# Nanobody mutants against a TUG ubiquitin-like domain-containing protein

The target was a TUG ubiquitin-like domain-containing protein from Onchocercidae, possibly a single domain of it.

Target sequence: MNSVTVICPNSRRCVVKVTPSTQLRKILEEACLKQGFDISTHHLKHQNHTLDLALPFRLTGLPNNATVEMVQSTNVVGGVPVQIHIALQVCL

Starting nanobody, numbered sequentially rather than by an antibody scheme: QVQLQESGGGLVQPGGSLRLSCAASGTIAHSYLLGWYRQAPGKERELVASINIYGRPGYAESVEGRFTISRDNVKNTLYLQMNSLKPEDTAMYYCRDFTSNSWGQGTQVTVSS

This is the structural model for those sequences.
Amino acid sequence: MNSVTVICPNSRRCVVKVTPSTQLRKILEEACLKQGFDISTHHLKHQNHTLDLALPFRLTGLPNNATVEMVQSTNVVGGVPVQIHIALQVCL
Amino acid sequence: QVQLQESGGGLVQPGGSLRLSCAASGTIAHSYLLGWYRQAPGKERELVASINIYGRPGYAESVEGRFTISRDNVKNTLYLQMNSLKPEDTAMYYCRDFTSNSWGQGTQVTVSS
């Protein structure tokens, strides 16, 4: 059984069970639900790289049992929230 | 702005092999994730292979064991080795740099006897 550990903005850790087909959005949704965060204003990073929420786990490049960070998207860094921009482009 | 251009597509018989290349006009060394998508006629574009900045690949179930993705950060080129090709692999193949959100124009792969 594989899992992903999400470090939330409140520094709490949320362990989410995953399969190869689990989309990262589901991982974010579960962590947000458990810790009281709004999925529409948050995204995931791994080692300071923004992750694409539309990808299934097997296609993310994440190692098994990876630790990822939940980060709030509303604080504009460099002018544009990266998570929102990438999500729109993936739908192409 | 990075420009991507695919090459290496063509017509091949079932069971055959092709190697796709995706040449970038600038550096890909800092691109966290690169990938190959394909789009068959009448179907949505799907991601079939990815490789992160540390060289860890990922594959869609339909191609695992048959396709191999690799990246050359010195030559700024992404590769897809496709072995044991099947008619259902017929599609337009696109490379993508997820960091710059850049796409190539695509290269056609046709698997038919």

All structures and binding effects described here were predicted by computation, not measured.

## 1. Arg56 to Phe, Tyr59 to Arg

The predicted interaction suffered badly with Arg56 to Phe and Tyr59 to Arg, both in CDR2. In the starting binder, Arg56 lay against target Gly61, Leu62 and Pro63 and hydrogen-bonded to the Leu62 backbone, while Tyr59 bonded through its own backbone to target Arg58. The mutant could not be placed reliably. A new arginine might have repelled Arg58, but the two mutations could not be separated.

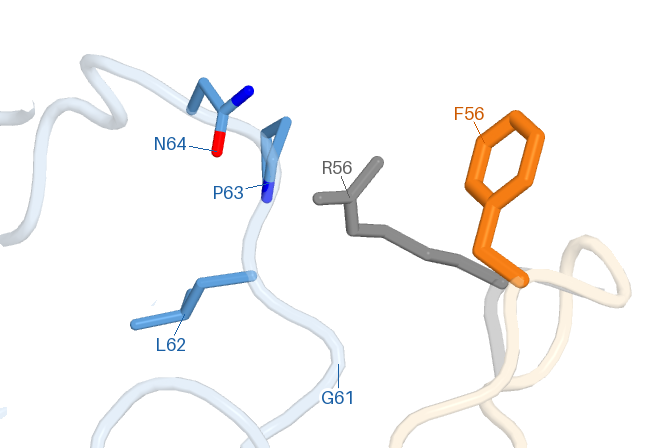
Arg56 to Phe beside target Gly61 to Asn64, with the old side chain gray, the new one orange and target residues blue. Throughout, dashed lines are the polar contacts of just the one model drawn; a bond that most other predictions lack is treated as absent in the text.

## 2. Thr99 to Asp

The Thr99 to Asp mutant, in CDR3, was predicted to be a stronger binder than its parent. Threonine had no consistent partner, whereas aspartate hydrogen-bonded to target His49, a natural pairing of carboxylate and imidazole. In CDR1, Tyr32 gained contacts with target His46 and the Gly61 backbone, and Leu33 met target Thr60. Tyr32 also left target Leu51, and Arg56 stopped packing against Gly61 and Leu62. This mutant became the parent.

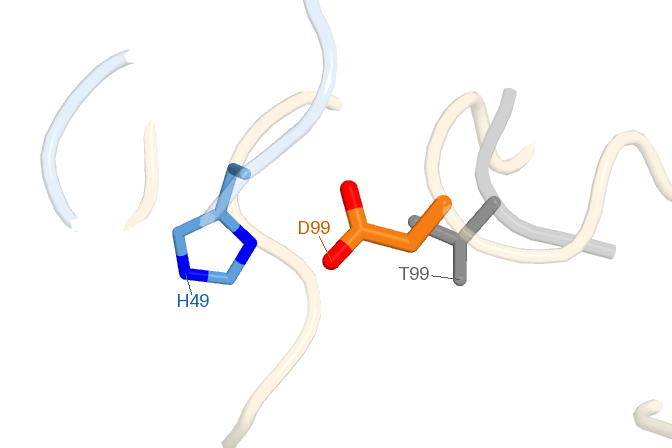
Thr99 to Asp with target His49.

## 3. Tyr32 to Phe, Asp99 to Met

Given Tyr32 to Phe and Asp99 to Met, the binder was expected to bind far worse. Tyr32 had rested against target His46, His49 and Gly61, with a hydrogen bond to the Gly61 backbone, and Asp99 had bonded to His49. No dependable complex emerged. Methionine could not reproduce the carboxylate's bond, a plausible but unisolated cause.

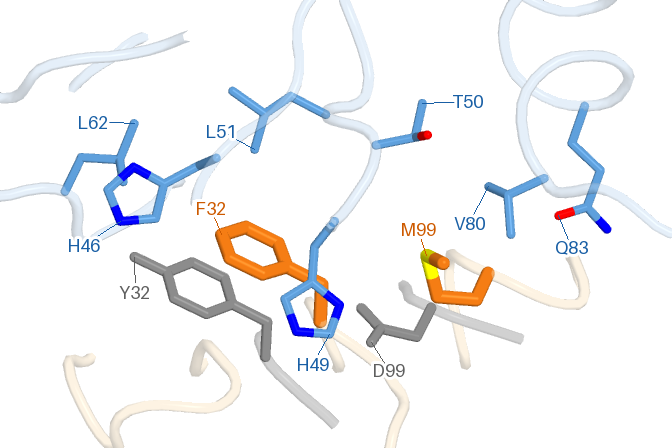
Tyr32 to Phe and Asp99 to Met, with target residues including His46, His49, Leu51 and Leu62.

## 4. Ser50 to Asn

With Ser50 to Asn in CDR2, predicted engagement was severely impaired. The serine had sat against target Leu59 and hydrogen-bonded to its backbone, and the mutant's position on the target was uncertain. Asparagine can also form hydrogen bonds, so its greater size and different geometry were the likelier problems. The parent was kept.

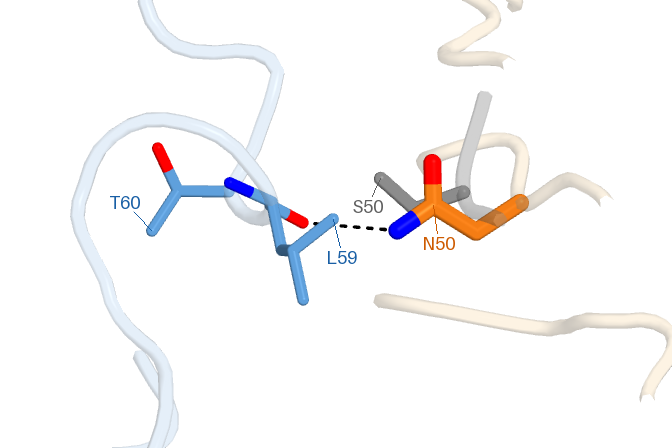
Ser50 to Asn with target Leu59 and Thr60.

## 5. Ser50 to Phe, Tyr54 to Thr

Ser50 to Phe with Tyr54 to Thr gave much poorer predicted binding, with no credible binding mode. Phenylalanine put a bulky ring in place of the small serine bonded to the target's Leu59 backbone. Threonine was probably too short to keep the hydrogen bond from Tyr54, in CDR2, to target Gln47. Either could have contributed.

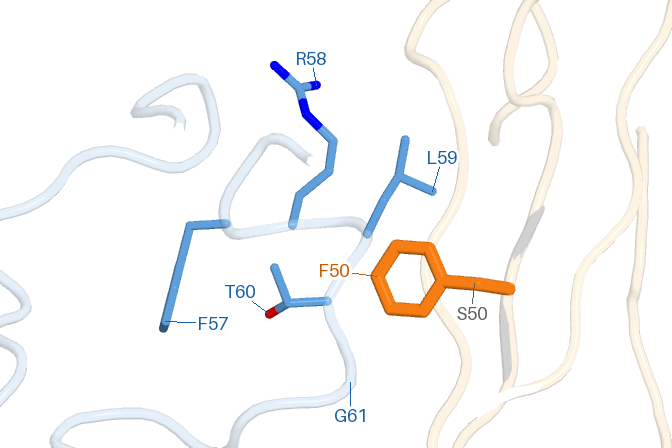
Ser50 to Phe laid onto the parent's pose, with target Phe57 to Gly61.

## 6. Tyr32 to Phe, Arg56 to Lys

Tyr32 to Phe with Arg56 to Lys brought no clear gain or loss in predicted binding. Phe32 kept the ring contacts with target His46, His49 and Gly61 but lost the hydrogen bond to Gly61. Lys56 bonded to the target's Leu62 backbone, where arginine had leaned on Pro63, and Tyr54 lost its bond to target Gln47. The Tyr32 hydroxyl appeared dispensable, although opposing effects could have cancelled. Neither mutation was carried forward.

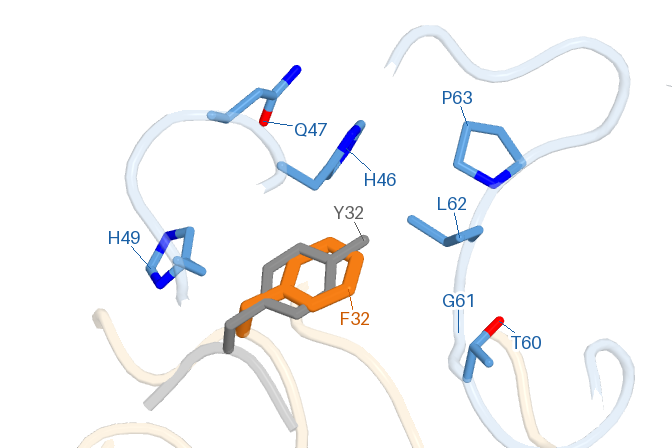
Tyr32 to Phe with target residues including His46, His49 and Gly61.

## 7. Arg96 to Lys, Asp99 to Asn

The modelled interaction deteriorated sharply with Arg96 to Lys and Asp99 to Asn, and the binder found no well-defined position. In the parent's CDR3, Arg96 formed a salt bridge with target Asp52, and Asp99 bonded to target His49. Lysine kept the charge with less reach, while asparagine kept the shape without the charge. At least one of these conservative swaps seemed to remove something important.

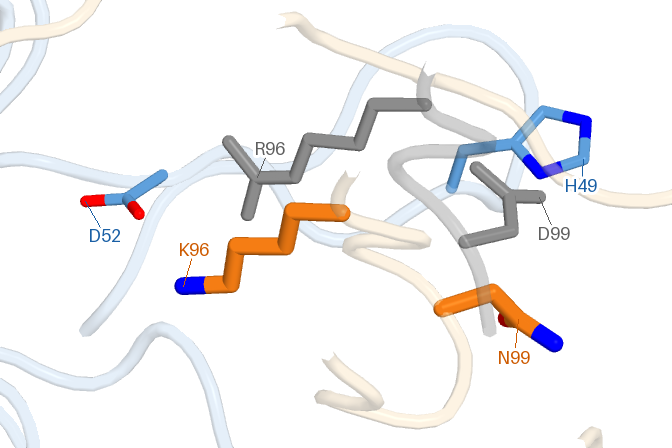
Arg96 to Lys and Asp99 to Asn with target His49 and Asp52.

## 8. Leu33 to Phe, Arg96 to Tyr

The mutant carrying Leu33 to Phe and Arg96 to Tyr was computed to be a far weaker binder than the parent. Its complex was too uncertain to interpret. Tyrosine could not replace the salt bridge to target Asp52, and phenylalanine may have crowded target Thr60, where leucine had fitted.

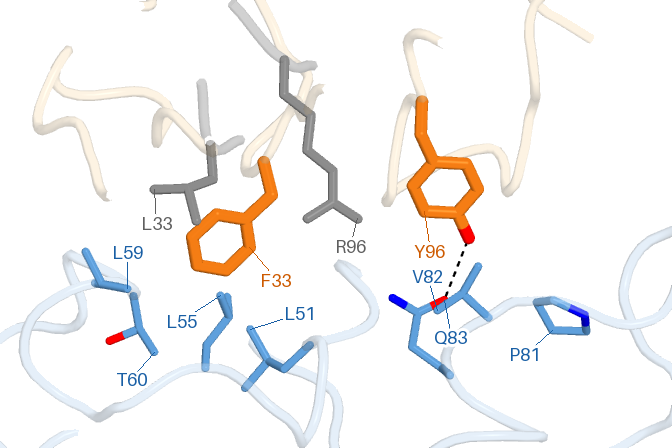
Leu33 to Phe and Arg96 to Tyr, with target residues including Leu51, Leu55, Leu59 and Thr60.

## 9. Tyr32 to Phe, Asn52 to Ser

Given Tyr32 to Phe and Asn52 to Ser, the binder was expected to bind far better. Phe32 stayed against target His46 and His49 but exchanged Gly61 for Leu51 and Leu62, greasy neighbours suited to a ring without a hydroxyl. Ser52, in CDR2, retained asparagine's packing and backbone hydrogen bond at target Gly61. Tyr54 gained a hydrogen bond to target His46 and packed against it and Pro63, while framework Leu47 lost contact with target Leu55.

The smaller serine may have let the loops settle closer. Phe32 had given no gain alongside Lys56, but neither mutation was tested alone, so the credit belonged to the pair. This mutant became the parent.

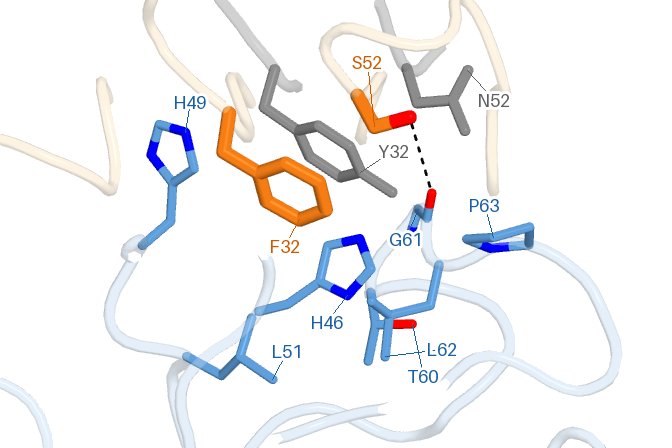
Tyr32 to Phe and Asn52 to Ser, with target residues including His46, His49, Leu51, Gly61 and Leu62.

## 10. Asp99 to Asn

When the new parent took on Asp99 to Asn, its predicted engagement was greatly impaired. Asparagine still hydrogen-bonded to target His49, although Tyr54 no longer packed against target His46. Since the shape and the bond survived, the negative charge probably mattered, perhaps by strengthening the pairing with a partly protonated histidine.

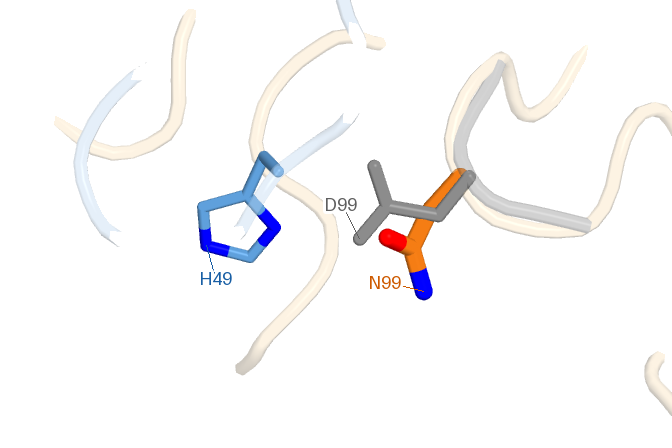
Asp99 to Asn with target His49.

## 11. Asp99 to Thr

Asp99 to Thr, restoring the starting residue, made predicted binding much worse. Threonine only grazed target His49. Phe32 also lost target Leu51, Ser52 lost its bond to the target's Gly61 backbone, and Arg56 came away from Gly61. This suggested that aspartate helped seat the wider interface, and it stayed in the parent.

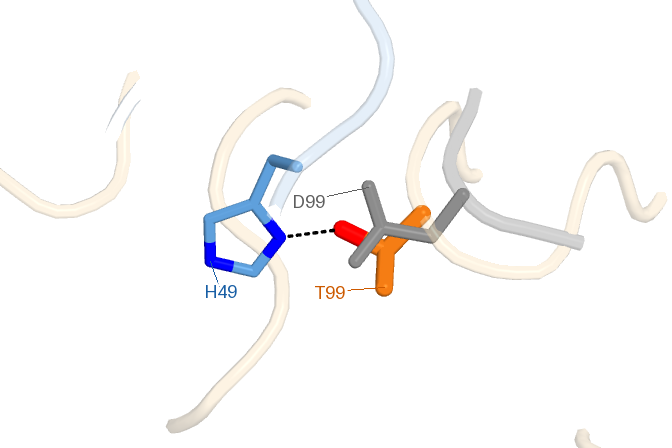
Asp99 to Thr with target His49.

## 12. Phe98 to Tyr

Phe98 to Tyr, in CDR3, was dropped because it was predicted to bind worse. Both rings lay against target Asp52 and Leu55, so the contacts did not explain the loss. The added hydroxyl found no hydrogen-bond partner on the target and may have been costly to bury.

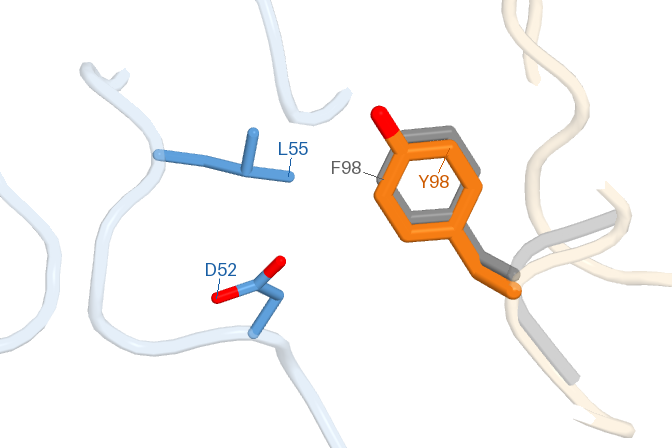
Phe98 to Tyr with target Asp52 and Leu55.

## 13. Leu33 to Thr, Ser52 to Asn

The predicted interaction suffered heavily with Leu33 to Thr and Ser52 to Asn, leaving no trustworthy complex. Threonine was shorter and more polar than the leucine that had touched target Thr60. Asparagine had bonded to target Gly61 in earlier parents, which cast more suspicion on Thr33, though the reversion could have contributed.

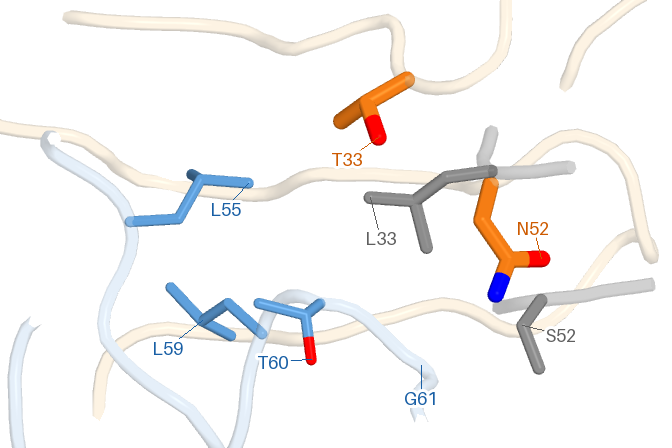
Leu33 to Thr and Ser52 to Asn with target Leu55, Leu59, Thr60 and Gly61.

## 14. Leu33 to Val

The Leu33 to Val mutant was predicted to be a much weaker binder than the parent and could not be positioned with confidence. This mutation isolated position 33 and showed that hydrophobicity alone was not enough. The shorter, beta-branched valine may have failed to reach target Thr60 or to support the neighbouring binder residues.

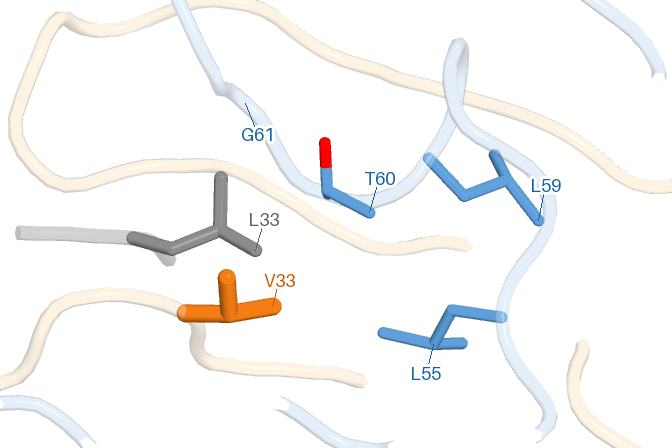
Leu33 to Val with target Leu55, Leu59, Thr60 and Gly61.

## 15. Leu33 to Trp, Gly58 to Thr

Given Leu33 to Trp and Gly58 to Thr, the binder was expected to bind much worse, and no convincing placement was found. Tryptophan added considerable bulk where leucine had met target Thr60. Binder Gly58, in CDR2, had only brushed target Arg58 and Leu59, and there may have been little room for a side chain. Crowding was possible at either site.

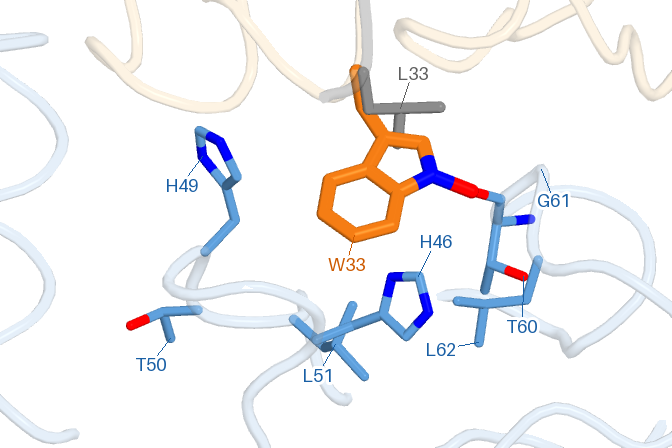
Leu33 to Trp with target residues including His46, Leu51, Thr60 and Leu62.

## 16. Arg56 to Phe

With Arg56 to Phe alone, predicted engagement was preserved. Arginine had packed against target Gly61 and Pro63 and hydrogen-bonded to Asn64 and the Leu62 backbone. Phenylalanine gave up the bonds but covered Gly61, Leu62 and Pro63, apparently a fair exchange. This pointed to Tyr59 to Arg as the problem in the first mutant, although the parents differed. Arg56 was retained.

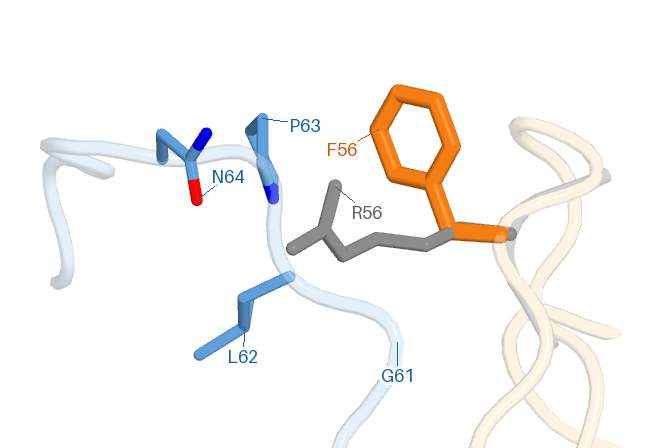
Arg56 to Phe with target Gly61, Leu62, Pro63 and Asn64.

## 17. Arg56 to Trp

Arg56 to Trp lowered predicted binding. Tryptophan contacted target Leu62 and Pro63 but not Gly61, which Phe32 now touched. Phenylalanine had shed the same hydrogen bonds without a penalty, so a poorer fit of the larger ring along this loop was the more plausible explanation.

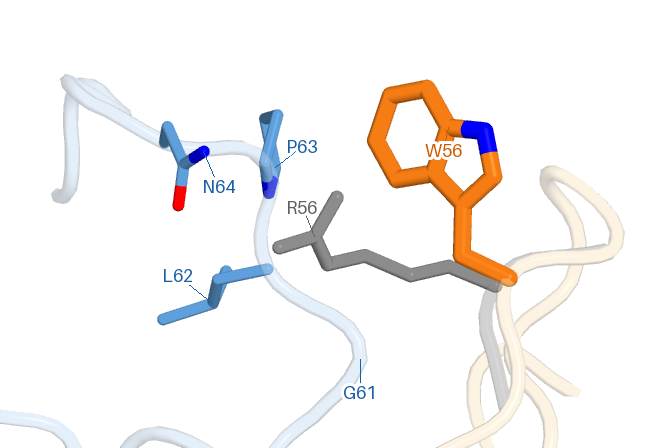
Arg56 to Trp with target Gly61, Leu62, Pro63 and Asn64.

## 18. Ser50 to Asn, Tyr54 to Arg

Ser50 to Asn with Tyr54 to Arg was predicted to bind far worse and was dropped, having yielded no reliable complex. Arginine replaced a ring that had packed against target His46 and Pro63 and bonded to His46. However, Asn50 alone had disrupted an earlier parent, presumably at target Leu59, so the effect of Arg54 remained unknown.

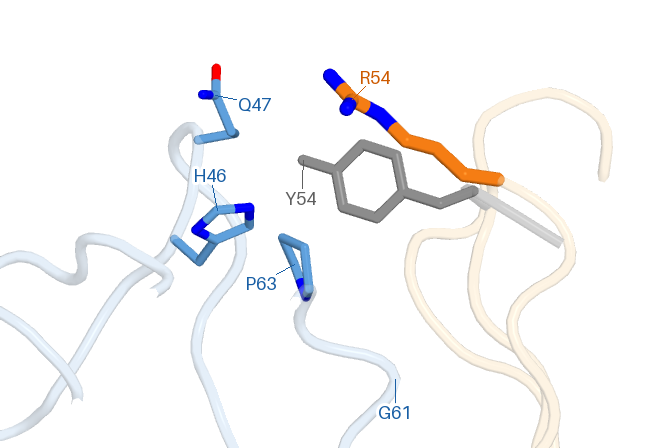
Tyr54 to Arg laid onto the parent's pose, with target His46, Gln47, Gly61 and Pro63.

## What the predictions favored

The best design was mutant 9, carrying Tyr32 to Phe, Asn52 to Ser and Thr99 to Asp. It was predicted to bind far better than the starting nanobody, with a confidently modelled interface.

Final sequence: QVQLQESGGGLVQPGGSLRLSCAASGTIAHSFLLGWYRQAPGKERELVASISIYGRPGYAESVEGRFTISRDNVKNTLYLQMNSLKPEDTAMYYCRDFDSNSWGQGTQVTVSS

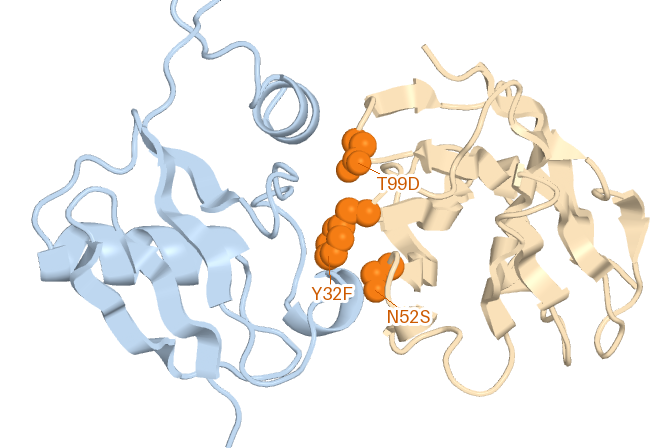
The whole final complex, with the target pale blue, the binder pale orange and side chains that differ from the start as orange spheres.

The predictions most clearly favored aspartate at binder position 99 facing target His49, serine at 50 against the target's Leu59 backbone, and leucine at 33 against target Thr60. As a pair, they favored Phe32 among target His46, His49, Leu51 and Leu62 and a small Ser52 bonding to the target's Gly61 backbone. Position 98 preferred a plain phenyl ring over target Leu55, while position 56 accepted either arginine or phenylalanine along the target's Gly61 to Pro63 loop.

The model also used Arg96 against target Asp52, Tyr54 against His46 and Pro63, the Tyr59 backbone against Arg58, and Leu47 against Leu59. None of these binder residues was mutated alone, so their individual importance was less certain.

The predictions argued against neutral residues at binder position 99, larger ones at 50, departures from leucine at 33, a hydroxyl at 98 and tryptophan at 56. Close matches in size and charge seemed to matter, since even conservative mutations often weakened predicted binding.